The binder, a nanobody, covers a mostly helical surface of a helix-turn-helix transcriptional regulator from Alphaproteobacteria, where nonpolar side chains lie among charged and polar ones.

Target sequence: MDEHAREERARAARMLFAANLRRLRRDRGLTQEGLSLESGLRQSYLSEIEAGKRNVSIDNIGVLAHALGVTIGRLFD

Starting nanobody: QVKLQESGGGLVQPGGSLRLSCASSVPIFRFNMMGWYRQAPGKQRELVAGITRGGATFYADSVKGRFTISRDDAKNTVFLQMNSLTTEDTAVYYCNAFRISSSGSDDYWGQGTQVTVSS

Numbering runs sequentially along each chain, not by an antibody scheme. All structures and binding outcomes here are computed, and none has been measured.

## R53E and I100E

The binder's Arg53, in the CDR2 loop, grazes the target's Asp77, while Ile100 in CDR3 rests on the target's Phe76. What's the verdict on R53E with I100E?

Unfavourable, with far weaker predicted binding. No reliable pose emerges. One glutamate may repel Asp77 and the other may bury a charge against a ring, so either could be responsible.

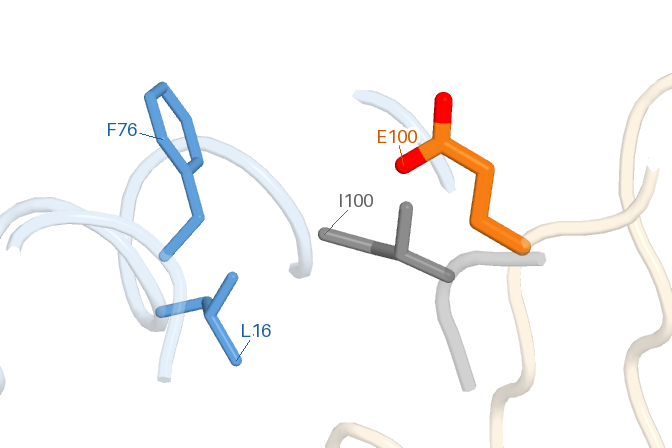
I100E beside the target's Leu16 and Phe76, with the old side chain gray, the new one orange and target residues blue. Only one of the repeated predictions is pictured each time, with dashes for its possible hydrogen bonds; the discussion ignores those that don't recur across predictions.

## M33E and F58N

Met33 in CDR1 lies against the target's Ala12 and Leu16, and Phe58 in CDR2 against its Met15. Is the M33E/F58N mutant predicted to be the better binder?

No, it is predicted to be far worse and cannot be placed with confidence. Together, these polar replacements probably suit the greasy helix face poorly.

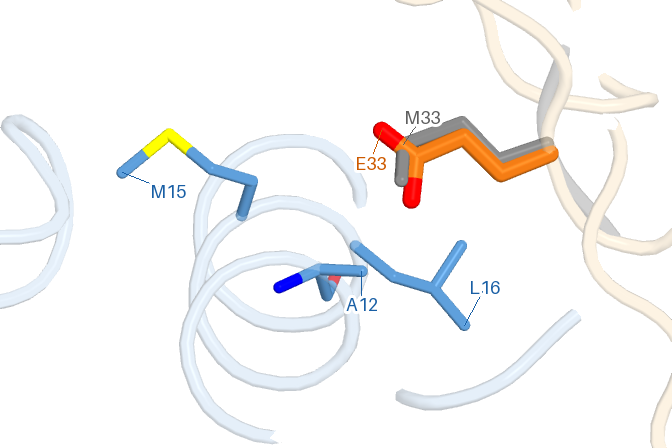
M33E, laid onto the earlier design's pose, with the target's Ala12, Met15 and Leu16.

## G54Q

Gly54 in CDR2 just reaches the target's Arg23. Is G54Q a good idea or a bad one?

Neither, really: predicted binding holds steady, and the starting design stays. Gln54 hydrogen-bonds to Arg23 through its backbone, so the added side chain seems to contribute little here.

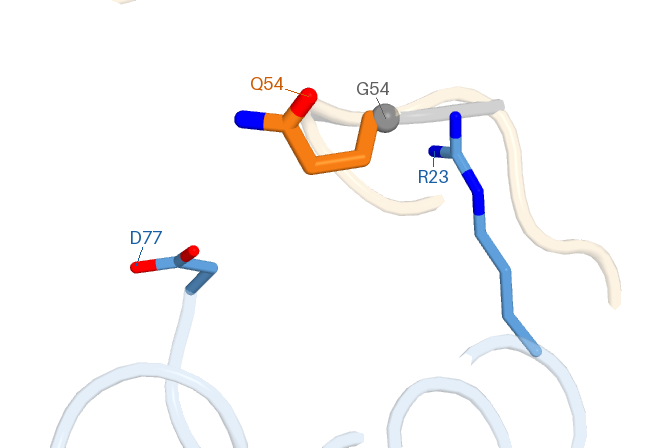
G54Q with the target's Arg23 and Asp77.

## T52V and F98Q

Thr52 in CDR2 and Phe98 in CDR3 both touch the target's Leu16. If we swap in T52V and F98Q, does the binder hold on any differently?

Yes, its predicted hold weakens, and its pose becomes uncertain. Losing the threonine hydroxyl or bringing a polar amide up to leucine could each be costly.

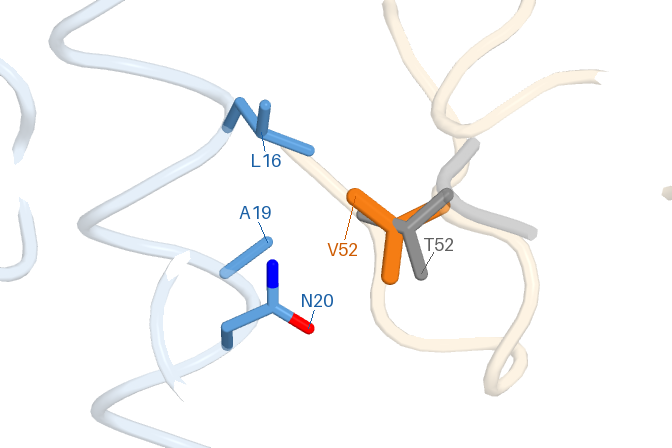
T52V with the target's Leu16, Ala19 and Asn20.

## T57S and I100F

Thr57 in CDR2 has no steady partner, and the binder's Ile100 meets the target's Phe76. How do T57S and I100F change affinity?

They are predicted to raise it, making this mutant the running best. Phe100 spans the target's Leu16 and Phe76, while Ser57 brushes its Ala19 and Arg22. The binder also gains a hydrogen bond from Thr52 to the target's Asn20 and a salt bridge from Arg53 to the target's Asp77. The ring plausibly fills the nonpolar patch better, though neither change is tested alone.

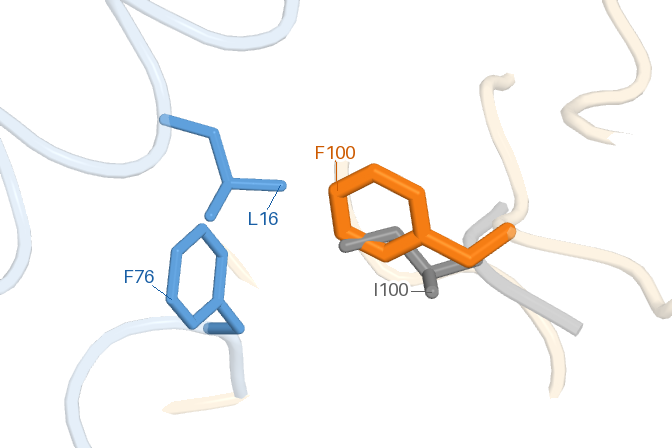
I100F with the target's Leu16 and Phe76.

## T52P and G55L

In CDR2, Thr52 touches the target's Leu16 and bonds to its Asn20, while Gly55's backbone bonds to the target's Arg23. Do T52P and G55L weaken or strengthen binding?

They weaken predicted binding sharply, leaving no dependable pose. Proline removes the bonding hydroxyl, and both changes may distort the loop by restricting its backbone.

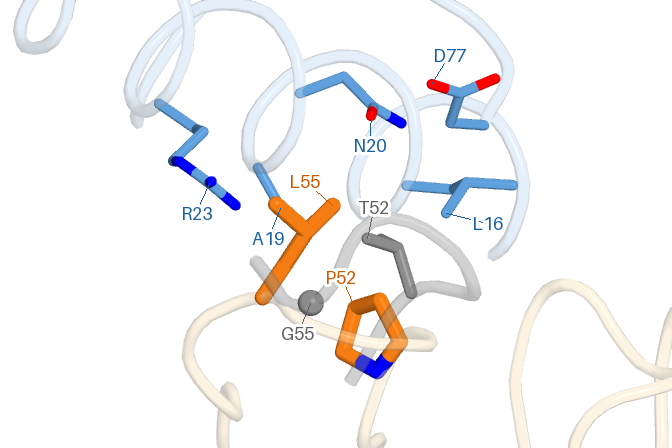
T52P and G55L with target residues including Leu16, Asn20 and Arg23.

## T52S and F100R

The binder's Thr52 contacts the target's Leu16 and Asn20, and Phe100 covers the target's Leu16 and Phe76. What's the verdict on T52S with F100R?

Unfavourable, with weaker modelled binding. The pose shifts, Ser52 bonds to the backbone of the target's Asp77, and the binder's Arg53 loses its salt bridge. Arg100 finds no stable partner, suggesting that charge fits this patch poorly.

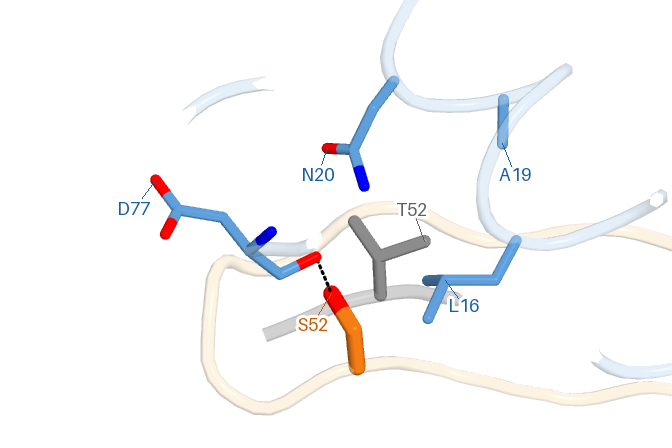
T52S with the target's Leu16, Ala19, Asn20 and Asp77.

## F58Y

The binder's Phe58 sits on the target's Met15 and Ala19. Is the F58Y mutant predicted to bind better?

No, it is predicted to be worse. Tyr58 keeps only Met15, while the binder's Thr52 loses its packing and Arg53 its salt bridge. Accommodating the added hydroxyl may nudge CDR2 out of place.

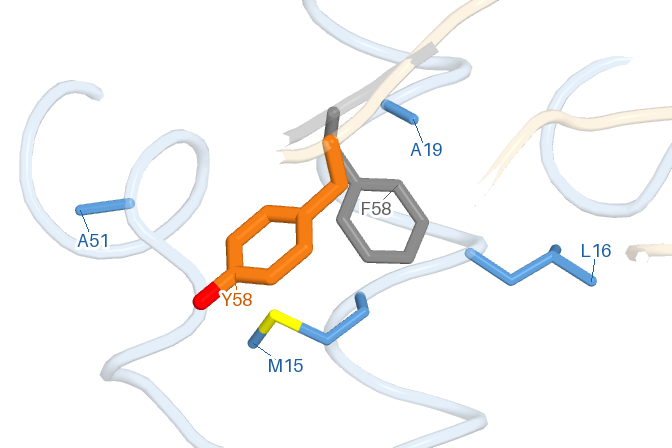
F58Y with the target's Met15, Leu16, Ala19 and Ala51.

## G54Q revisited

The backbone of the binder's Gly54 now hydrogen-bonds to the target's Arg23. So, G54Q: good idea or bad idea?

Good idea: predicted affinity rises, and the change is kept. Gln54 retains that bond, adds one to the backbone of the target's Arg74 and leans on its Asp77. The same change is neutral in the starting design, so T57S and I100F probably seat the loop where glutamine can reach these partners.

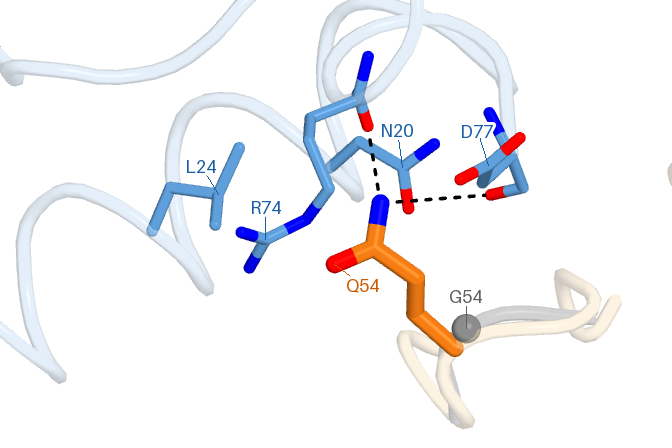
G54Q with the target's Asn20, Leu24, Arg74 and Asp77.

## A56Q and F58I

In CDR2, Ala56 nestles against the target's Ala19 and Arg23, and Phe58 against its Met15 and Ala19. With A56Q and F58I, does the binder hold on differently?

Yes, its modelled grip loosens. Gln56 also reaches the target's Arg22, and Ile58 meets its Met15 and Ala51, but the pose moves and the binder's Thr52 loses its contacts. The reshaped side chains may lever the loop aside.

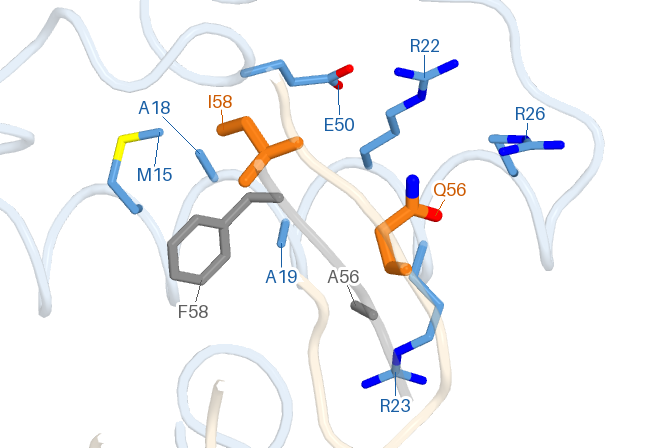
A56Q and F58I with target residues including Met15, Ala19, Arg22 and Arg23.

## R53S

The binder's Arg53 forms a salt bridge with the target's Asp77. How does R53S change affinity?

It is predicted to lower it greatly. Serine scarcely reaches Asp77, and hydrogen bonds from the binder's Thr52 and Gln54 to the target's Asn20 and Arg74 disappear. This single change suggests that the salt bridge anchors its neighbours too.

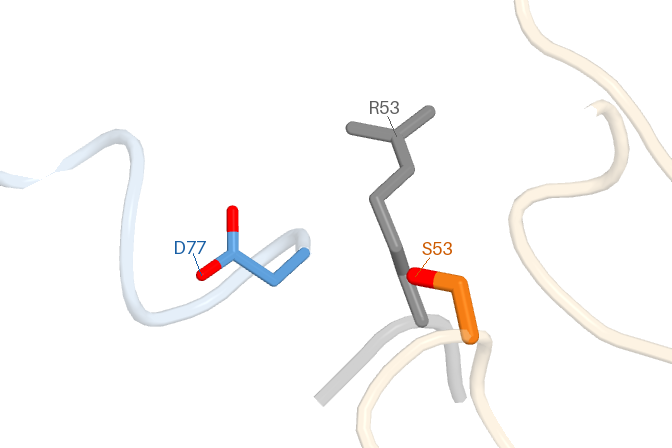
R53S with the target's Asp77.

## S57Q and S105V

The binder's Ser57 skims the target's Ala19, and Ser105 in CDR3 hydrogen-bonds to the target's Arg9. Do S57Q and S105V weaken or strengthen binding?

They weaken it in the prediction. Gln57 remains peripheral, and Val105 touches Arg9 without bonding. The binder shifts and loses hydrogen bonds to the target's Asn20 and Phe76, which may explain the drop.

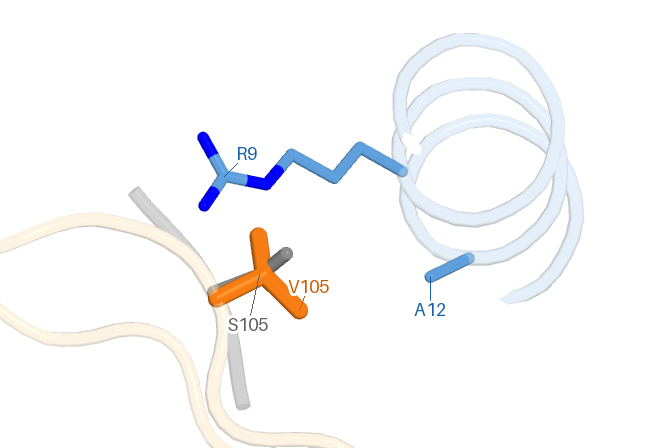
S105V with the target's Arg9 and Ala12, the old binder laid onto the new pose.

## F100Y

The binder's Phe100 rests on the target's Phe76. What's the verdict on F100Y?

Neutral. Predicted binding is about the same, and the change is not kept. Tyr100 also lies on Phe76, so the ring seems to matter more than the hydroxyl.

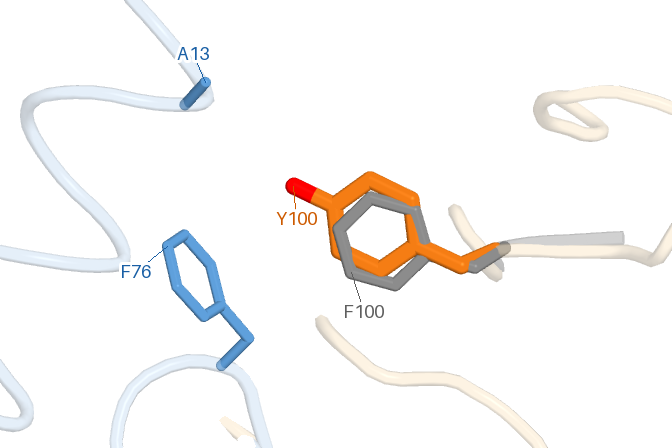
F100Y with the target's Ala13 and Phe76.

## T52L and S105T

The binder's Thr52 and Ser105 hydrogen-bond to the target's Asn20 and Arg9, respectively. Is the T52L/S105T mutant predicted to be the better binder?

No, it is predicted to be much worse. Thr105 keeps its bond, but Leu52 lies on the target's Leu16 and Ala19 with no bond to Asn20. The binder's Arg53 salt bridge and Gln54 hydrogen bonds also go, making leucine the likelier, though unproven, cause.

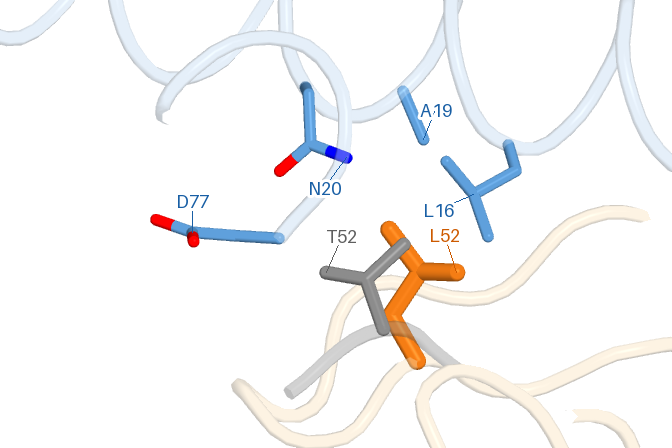
T52L with the target's Leu16, Ala19, Asn20 and Asp77.

## Y59V

Tyr59 in CDR2 only brushes the target's Met15. Y59V: good idea or bad idea?

Good idea, as computed affinity rises and this becomes the running best. Val59 has no steady target contact, so its own contacts don't explain the gain. The effect may be indirect: the binder's Gln54 now bonds to the target's Asn20, and framework Tyr37 meets the target's Glu8.

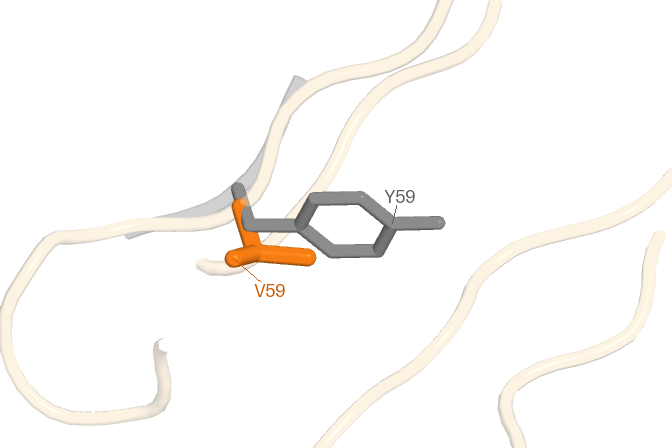
Y59V, with no target residue close enough to be drawn.

## F98L and F100Y

In CDR3, Phe98 touches the target's Leu16 and Phe100 its Phe76. If we swap in F98L and F100Y, does the binder's hold change?

Yes, it is predicted to hold on better, and both changes are kept. Leu98 lightly touches the target's Ala12 and Leu16, while Tyr100 covers both Leu16 and Phe76. F100Y alone is neutral in an earlier design, so the smaller leucine may make room for the ring, though F98L is not tested separately.

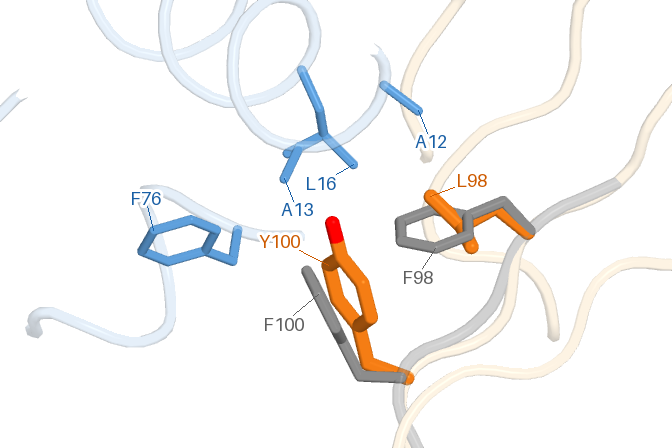
F98L and F100Y with the target's Ala12, Ala13, Leu16 and Phe76.

## M33V

The binder's Met33 stretches across the target's Ala12 and Leu16. How does M33V change affinity?

It is expected to lower it. Val33 keeps Leu16 but loses Ala12, probably because it is too short.

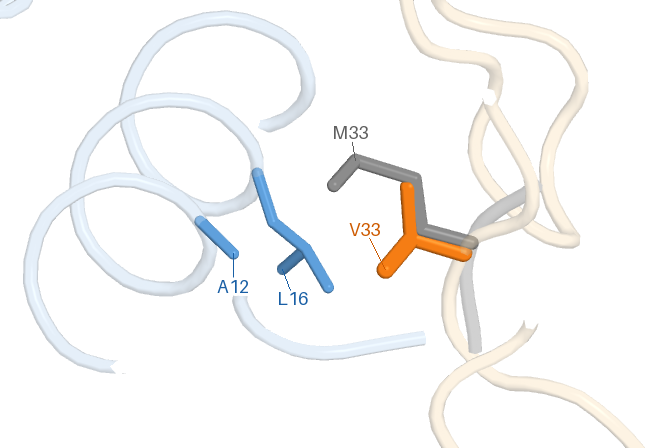
M33V with the target's Ala12 and Leu16.

## F58W and Y100R

The binder's Phe58 covers the target's Met15, and Tyr100 the target's Leu16 and Phe76. Do F58W and Y100R weaken or strengthen binding?

They weaken predicted binding greatly, and no convincing pose remains. Tryptophan may be too bulky, and arginine again brings charge to a nonpolar patch.

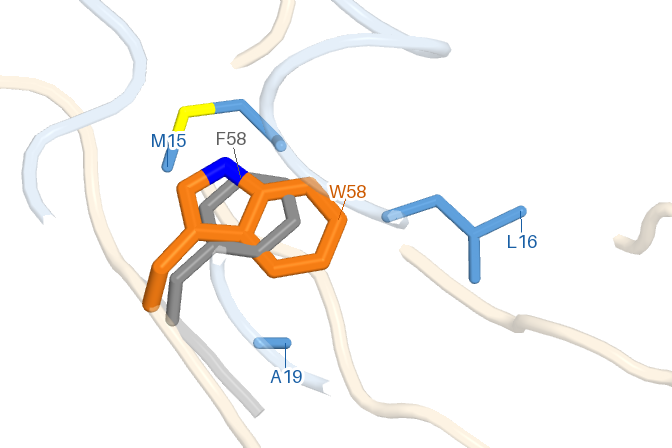
F58W with the target's Met15, Leu16 and Ala19.

## D107A

Asp107 in CDR3 grazes the target's Arg9. What's the verdict on D107A?

Neutral, with predicted binding essentially unchanged, so the running best stays. Ala107 is similarly distant from Arg9, suggesting that the opposite charges contribute little.

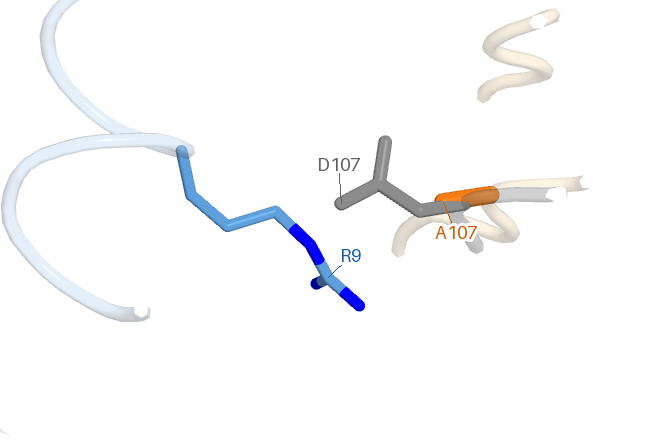
D107A with the target's Arg9.

## What does this target want?

The best design carries G54Q, T57S, Y59V, F98L and I100Y, and is predicted to bind far better than the start.

Final sequence: QVKLQESGGGLVQPGGSLRLSCASSVPIFRFNMMGWYRQAPGKQRELVAGITRQGASFVADSVKGRFTISRDDAKNTVFLQMNSLTTEDTAVYYCNALRYSSSGSDDYWGQGTQVTVSS

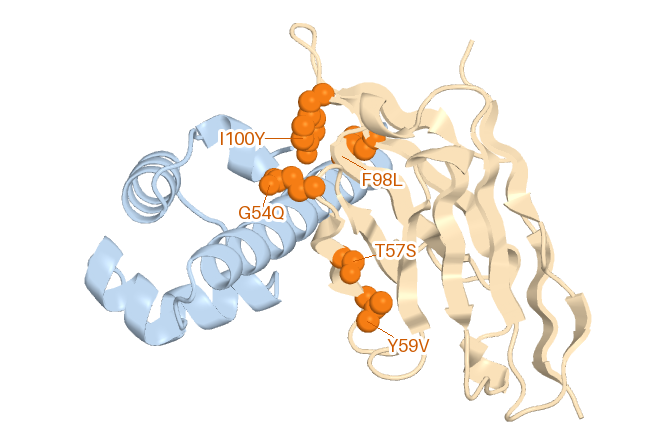
The final complex, with the target pale blue, the binder pale orange and side chains that differ from the start as orange spheres.

The predictions favour nonpolar cover over the target's Ala12, Met15, Leu16 and Phe76. On the binder, that means a long methionine at 33, phenylalanine at 58 and an aromatic ring at 100, best as tyrosine alongside Leu98.

Beside this patch, they favour a polar network in CDR2. Thr52 bonds to the target's Asn20, Arg53 pairs with its Asp77, and Gln54 reaches its Asn20, Arg74 and Asp77, while the small Gly55 and Ala56 sit against its Arg23. Valine at binder position 59 seems to help indirectly. Framework contacts, including salt bridges to the target's Glu8 and Lys53, remain untested.

The clearest things to avoid in the binder are removing Arg53, shortening Met33 and adding a hydroxyl to Phe58. Paired changes also argue against replacing Thr52, putting charge at 100, or making 33, 58 or 98 polar.